# Nanobody changes on a helical face of a Brucella cytoplasmic protein

The nanobody covers a mostly helical surface of a cytoplasmic protein from Brucella, where stretches near the two ends of the target chain present small hydrophobic side chains bordered by acidic ones.

Target sequence: MNTPSTIEHHTAEVVGHLVDVNDLVEAISSLSACIAADPGISRASQNAAASIVALCQRIDIALVKLCELEETRQ

Starting nanobody: QVQLQESGGGLVQAGGSLRLSCAASGSTSGIFLMGWYRQAPGKLRELVAAIFNNGRTIYADSVKGRFTISRDNAKNTVYLQMNSLKAEDTAVYYCNALDSGRGRLRFYWGQGTQVTVSS

Co-folded model of the target and the binder:
Amino acid sequence: MNTPSTIEHHTAEVVGHLVDVNDLVEAISSLSACIAADPGISRASQNAAASIVALCQRIDIALVKLCELEETRQ
Amino acid sequence: QVQLQESGGGLVQAGGSLRLSCAASGSTSGIFLMGWYRQAPGKLRELVAAIFNNGRTIYADSVKGRFTISRDNAKNTVYLQMNSLKAEDTAVYYCNALDSGRGRLRFYWGQGTQVTVSS
């Protein structure tokens, strides 16, 4: 059981961290996309980098769900 | 695409008030959370206040009781009423919108507006 004040503090901290995590995920995705497009490395390396971009997209989905849960936190 | 336009910043005496506005335009139907962040020189960006689509608000402890966030849904605009301003409130204030449309998280940021509180 949480009080309204405790719930508000929790949500504010979580939202702040979600923004920070999103910044990191965007940076990782951008760097990995550049590597995936590099014709000078092996196809296996390109595919591994592309897989990282796809994982970042899955992380984005999870971040959206966490934001939605915080909206309705009781 | 979402564009955010901030206004209302400026120079104010300690104890004074300012009201910031942030108007959202473009594809705004997916916006789920809007708010204000601030960054002073040499410090990390921090959440000041935010308002969810369902009207729920959150505030940083340092501004609670002094700042009020509100929203005009007809104008897609959020406001930050800042009362009892202190020198530590001096920072660049950034509007932020979180869009969860199309199944992807996207954050949009305004250009920032300077708030300076003189003693």
């Amino acid at each position: 059981m949480n009080t309204p004040s405790t719930i508000e503090h929790h949500t504010a901290e979580v939202v702040g961290h979600l923004v920070d995590v999103n910044d990191l995920v965007e940076a990782i995705s951008s760097l990995s996309a550049c590597i995936a497009a590099d014709p000078g490395i092996s196809r296996a390396s390109q595919n591994a980098a592309a897989s990282i971009v796809a994982l970042c997209q899955r992380i984005d989905i999870a971040l959206v769900k966490l934001c939605e849960l915080e909206e309705t936190r009781q | 695409q979402v564009q955010l336009q901030e206004s209302g910043g400026g120079l104010v005496q300690a104890g004074g008030s300012l009201r910031l506005s942030c108007a959202a335009s473009g594809s705004t139907s997916g916006i789920f959370l809007m708010g204000w962040y601030r960054q002073a020189p040499g410090k990390l960006r921090e959440l000041v206040a935010a308002i969810f689509n369902n009207g729920r608000t959150i505030y940083a402890d340092s501004v609670k009781g002094r700042f009020t966030i509100s929203r005009d849904n007809a104008k897609n605009t959020v406001y930050l009423q800042m009362n009892s301003l202190k020198a530590e409130d001096t920072a660049v204030y950034y509007c932020n919108a979180l869009d969860s449309g199309r199944g992807r998280l996207r954050f949009y940021w305004g250009q920032g507006t300077q708030v300076t509180v003189s003693s």

Nothing here has been assayed, so all structures and effects on binding are predictions. Numbering is sequential along each chain and follows no antibody scheme. Each variant is made from the best design so far, called the parent, and compared with it.

## F32H and F52L

As a variant of the parent, F32H with F52L is a weaker predicted binder. In CDR1, Phe32 lies against target Cys67 and Glu68; in CDR2, Phe52 rests on target Thr11, Glu70 and Glu71. The variant has no reliable pose. Histidine is more polar and leucine smaller than phenylalanine, so either could weaken the packing.

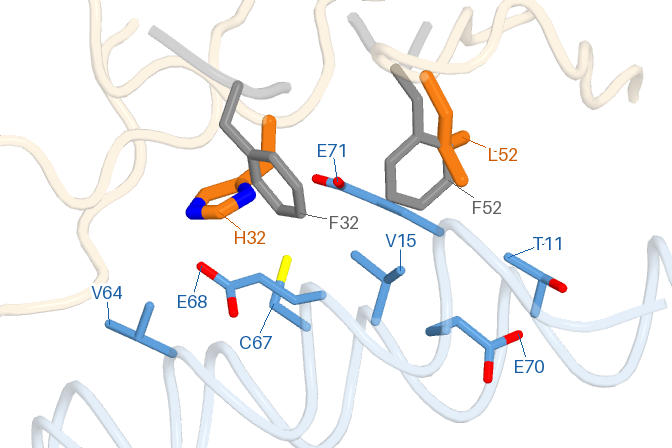
F32H and F52L near target Thr11, Cys67, Glu68 and Glu71, with old side chains gray, new ones orange and target residues blue. In every panel, a dashed line is a polar contact in that particular model; only those that persist from model to model count as bonds in the text.

## Y59R

Computationally, the binder carrying Y59R compares favorably with the parent. Tyr59 in CDR2 hydrogen-bonds to target Glu8 through its backbone. Arginine keeps that bond and adds a salt bridge to the same glutamate, which probably explains the gain. Binder Lys64 also picks up packing on Glu8 and hydrogen bonding to target Ser5. Y59R is carried forward.

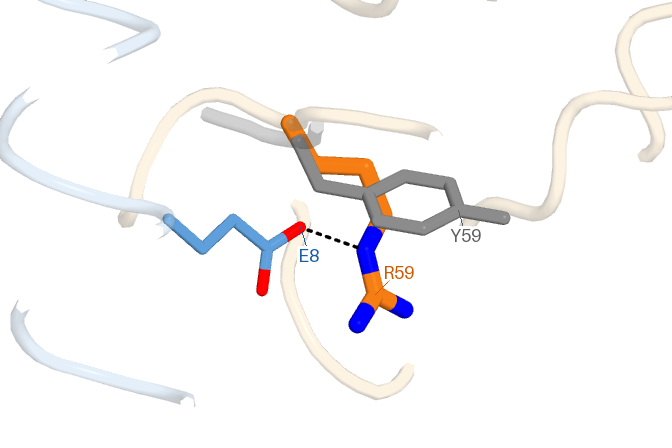
Y59R beside target Glu8.

## F52W and R102G

With F52W and R102G, the binder is likely tighter than the parent. Where Phe52 touches target Thr11 and Glu71, the larger tryptophan also reaches Val15 and Glu70, and its ring NH can account for a new hydrogen bond to the Cys67 backbone. CDR3 position 102 makes no lasting contact as either residue.

Elsewhere, binder Phe32 gains target Val64, while binder Ser100 and Leu105 lose packing. Tryptophan is the more obvious explanation, but neither change is tested alone. Both are kept.

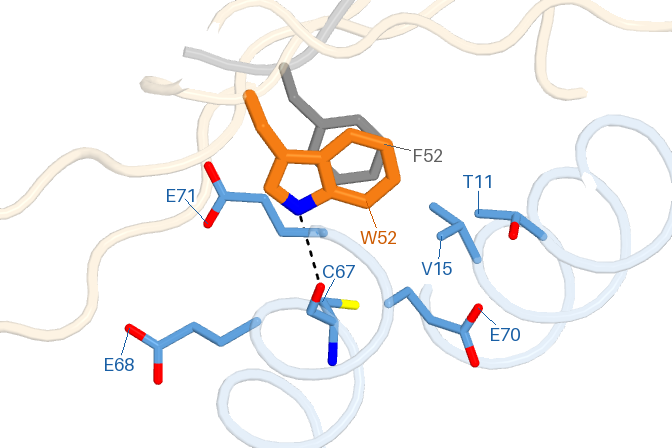
F52W among target Thr11, Val15, Cys67, Glu70 and Glu71.

## R56G and R106S

The R56G and R106S pair seems to hurt predicted binding badly. Arg56 in CDR2 packs against target Thr11 and Glu71 and hydrogen-bonds to Thr11 and the backbone of Glu70 and Glu71. Arg106 in CDR3 lies across target Asp60, Ile61 and Val64. No convincing pose remains, plausibly because both long, positive side chains are gone from an acidic surface.

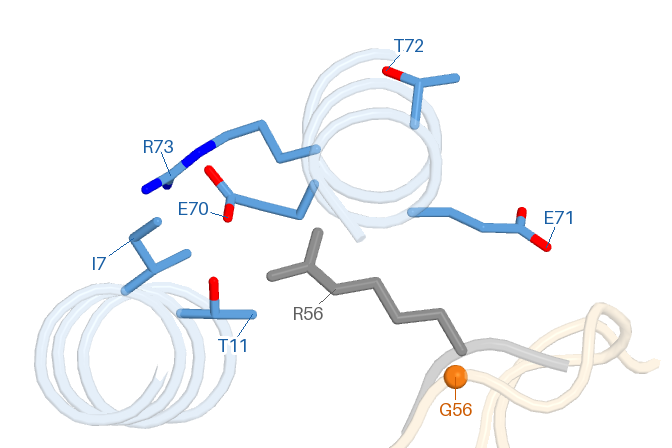
R56G near target Thr11, Glu70 and Glu71.

## I58M and L98Y

This variant, I58M with L98Y, is predicted to be a much weaker binder. Ile58 in CDR2 sits against target Glu8, Thr11, Ala12 and Val15, and Leu98 in CDR3 against Val64 and Cys67. A longer methionine or a bulky tyrosine might crowd these patches, but without a dependable pose the cause is open.

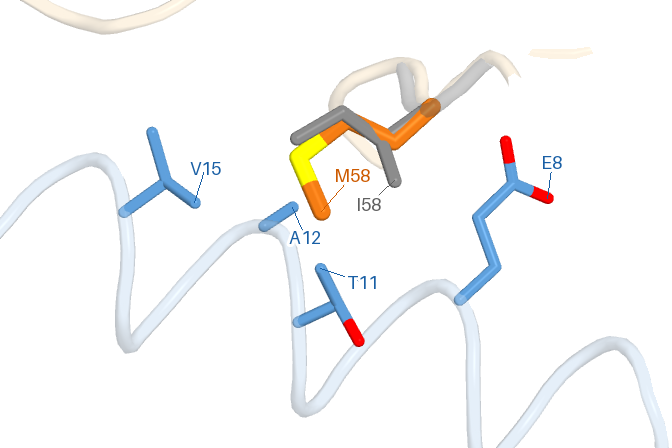
I58M laid onto the parent's pose, by target Glu8, Thr11, Ala12 and Val15.

## I58V

Computationally, I58V compares very unfavorably with the parent. Valine keeps isoleucine's branching but is one carbon shorter, and the complex no longer settles into a trustworthy pose. The patch around target Thr11, Ala12 and Val15 may need the full shape of isoleucine.

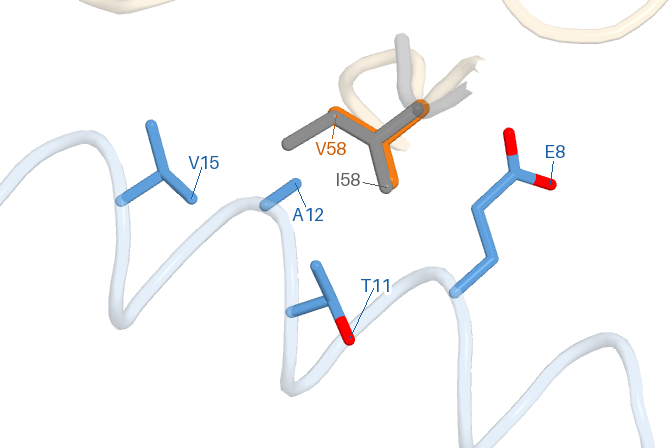
I58V facing target Glu8, Thr11, Ala12 and Val15.

## S100L

The outcome for S100L is a binder likely far looser than the parent. Ser100 in CDR3 only grazes target Glu68, and the variant cannot be placed with confidence. Lost contacts hardly explain this; a bulkier side chain may disturb the loop or sit poorly by the glutamate.

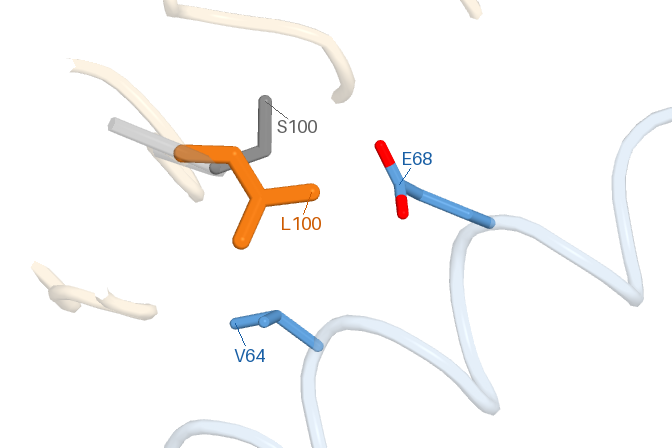
S100L laid onto the parent's pose, near target Val64 and Glu68.

## F32L and R59Y

The F32L and R59Y changes seem to hurt greatly in the prediction. Leucine removes the ring that covers target Val64, Cys67 and Glu68, while restoring tyrosine removes the charge that pairs with Glu8. No reliable pose emerges. The reversal undoes an earlier gain, so leucine's share of the damage is unknown.

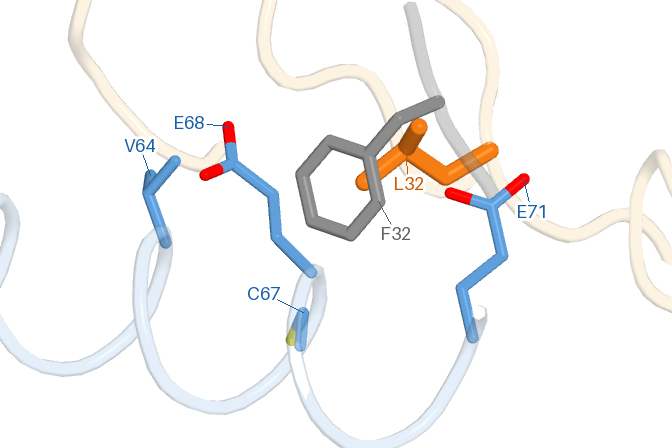
F32L near target Val64, Cys67 and Glu68.

## R104S

As a variant of the parent, R104S is a far weaker predicted binder. CDR3's Arg104 forms a salt bridge with target Asp60 in the starting design, but in this parent it merely brushes Gln57. That hardly explains why the variant lacks a credible pose, though its positive charge may matter at longer range.

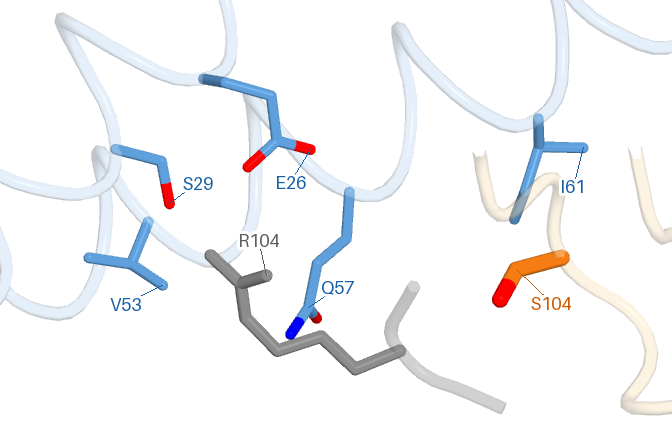
R104S laid onto the parent's pose, near target Glu26, Gln57 and Ile61.

## W52Y and R56N

Computationally, the binder carrying W52Y and R56N fares much worse than the parent. Tyrosine lacks the ring NH suited to the target's Cys67 backbone, and asparagine is probably too short to link Thr11 with Glu70 and Glu71 as arginine does. The pose is uncertain, and the two effects cannot be separated.

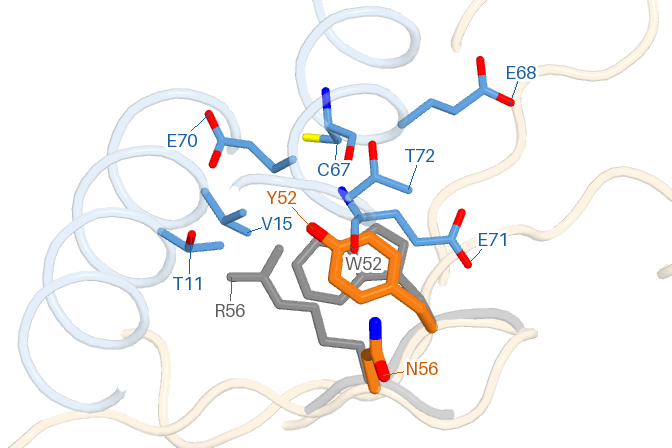
W52Y and R56N laid onto the parent's pose, by target Thr11, Cys67, Glu70 and Glu71.

## L98H and L105P

With L98H and L105P, binding is likely far looser. Histidine brings a polar ring to where Leu98 meets target Val64 and Cys67. Leu105 has no persistent target contact, but proline could restrict the CDR3 backbone. Either might explain the absence of a dependable pose.

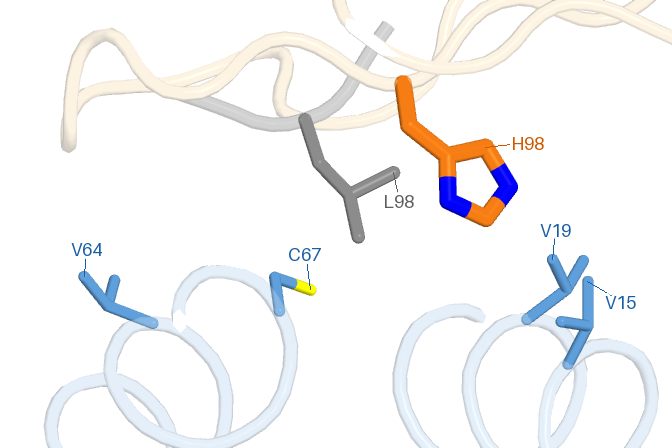
L98H near target Val19, Val64 and Cys67.

## L105H

The L105H change seems to help predicted binding. Neither leucine nor histidine holds a steady contact from this CDR3 position, and binder Leu98 even loses its packing on target Val64. The contacts don't explain the gain, although a polar residue may suit a spot the target leaves uncovered. L105H joins the parent.

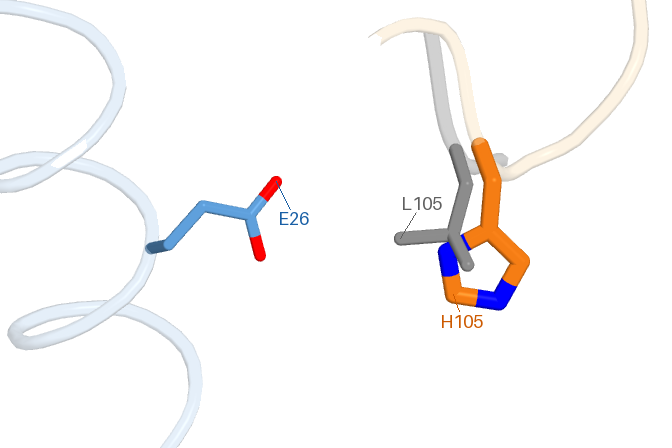
L105H with target Glu26 nearby.

## S100H and F107Y

As a variant of the parent, S100H with F107Y is predicted to bind more weakly. Like serine, His100 only skims target Val64 and Glu68. In CDR3, Phe107 spans target Val19, Asn22, Asp60, Leu63 and Val64, whereas Tyr107 keeps only Asn22. Binder Lys64 also loses a hydrogen bond to target Ser5. The added hydroxyl may fit poorly between the helices, though S100H could contribute.

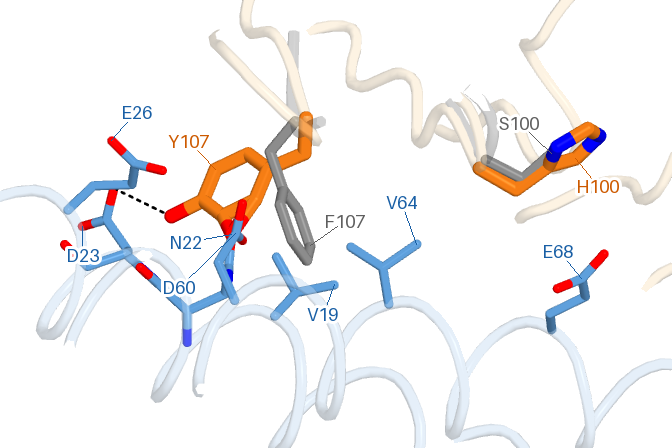
F107Y and S100H near target Val19, Asn22, Asp60, Val64 and Glu68.

## R56G

Computationally, R56G on its own compares very poorly with the parent. Glycine retains none of arginine's hydrogen bonds or packing at target Thr11, Glu70 and Glu71. Binder Trp52 now touches target Gln74 but loses its bond to the Cys67 backbone, suggesting that Arg56 also helps seat its neighbor. Losing this arginine is costly even with Arg106 intact.

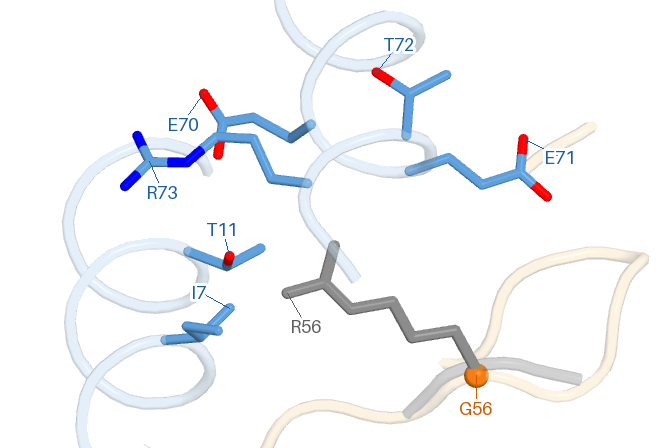
R56G beside target Thr11, Glu70 and Glu71.

## F32Y

For F32Y, the outcome is a binder likely much looser than the parent. Tyrosine keeps target Glu68 but gives up Val64 and Cys67, and the pose shifts. Binder Asn54 loses its backbone bond to target Glu71, while binder Arg56 and Arg106 lose packing on Thr11 and Ile61, respectively. This largely nonpolar site apparently accommodates the hydroxyl poorly.

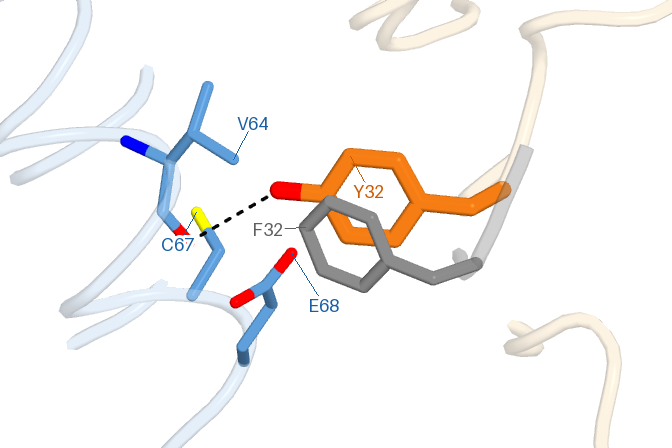
F32Y near target Val64, Cys67 and Glu68.

## I58L

The I58L change seems to hurt predicted binding severely. The pose moves, taking position 58 from the target's Thr11, Ala12 and Val15 patch to Ile61 and Val64. Binder Trp52 and Arg56 both lose packing on Thr11, and Trp52 loses its Cys67 bond. Leucine is the same size as isoleucine, so together with I58V this points to a need for exact shape.

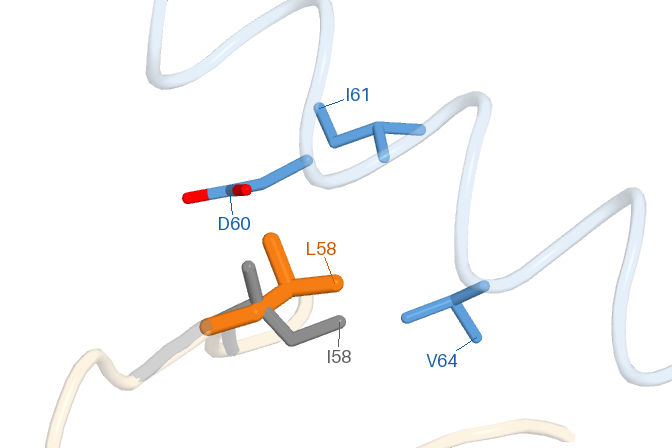
I58L near target Asp60, Ile61 and Val64, with the old binder laid onto the new pose.

## T57R

As a variant of the parent, T57R is expected to be a far weaker binder. Thr57 in CDR2 makes only glancing contact with target Glu8, and the variant has no reliable pose. The contacts offer little explanation; threonine may support the strand that presents Arg56 and Ile58.

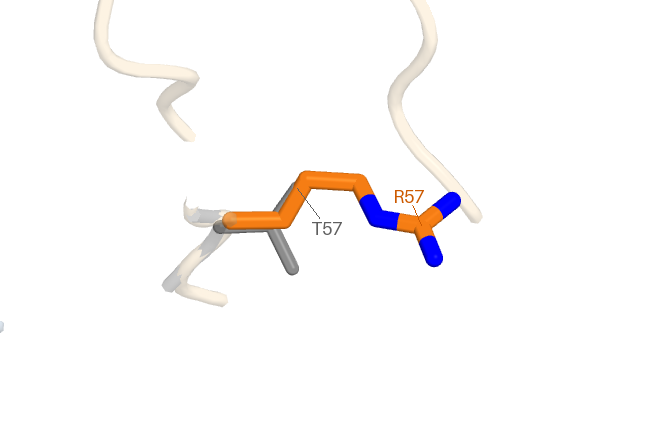
T57R laid onto the parent's pose, with no target residue close enough to draw.

## F32V

Computationally, the binder carrying F32V falls far below the parent. No convincing pose is found. Valine is hydrophobic, but probably too short to replace the ring across target Val64, Cys67 and Glu68.

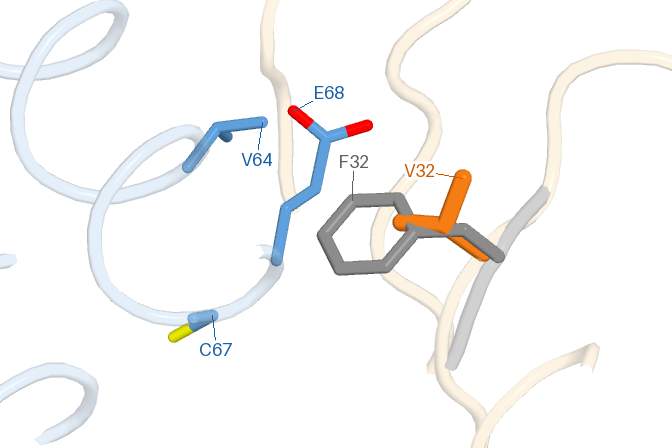
F32V laid onto the parent's pose, by target Val64, Cys67 and Glu68.

## F32I

With F32I, binding is likely much looser than the parent's. The pose is again uncertain, so an extra carbon over valine does not rescue the site. Taken with the other changes here, this suggests that target Val64 and Cys67 prefer a flat, nonpolar ring.

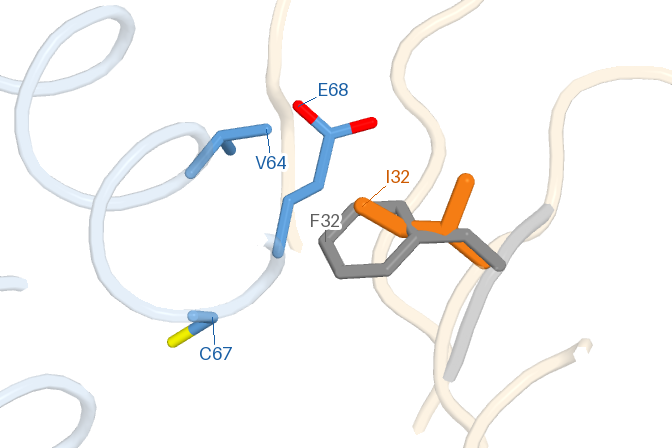
F32I laid onto the parent's pose, by target Val64, Cys67 and Glu68.

## What this target wants from a binder

The best design carries F52W, Y59R, R102G and L105H. It is predicted to bind far better than the starting nanobody, with moderate confidence in the interface.

Final sequence: QVQLQESGGGLVQAGGSLRLSCAASGSTSGIFLMGWYRQAPGKLRELVAAIWNNGRTIRADSVKGRFTISRDNAKNTVYLQMNSLKAEDTAVYYCNALDSGGGRHRFYWGQGTQVTVSS

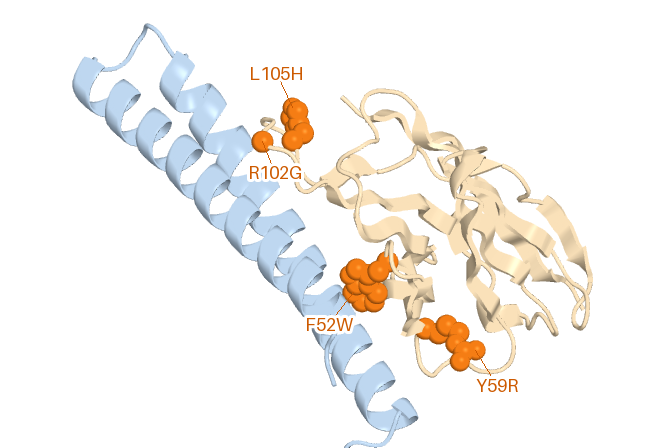
The final complex, with the target pale blue, the binder pale orange and side chains that differ from the start as orange spheres.

The predictions favor closely fitted hydrophobic side chains: Phe32 on target Val64 and Cys67, and Ile58 on Thr11, Ala12 and Val15. Trp52 and Phe107 bridge the two helical stretches and Leu98 meets Cys67, though these positions were changed only in pairs.

Around that core, the predictions favor long, positive side chains: Arg56 bonding to target Thr11 and the Glu70 and Glu71 backbone, and Arg59 pairing with Glu8. The framework contributes contacts that no variant tests, including salt bridges from binder Lys64 to target Glu8 and from Arg45 to Asp23, and packing of Tyr37 and Trp109 on Val19.

The modelled results argue against adding a hydroxyl or removing the ring at binder position 32, reshaping Ile58, shortening Arg56 or enlarging Ser100. Sparse contact does not make a position free to change: the predictions favor keeping Thr57 and Arg104, and prefer histidine to leucine at 105.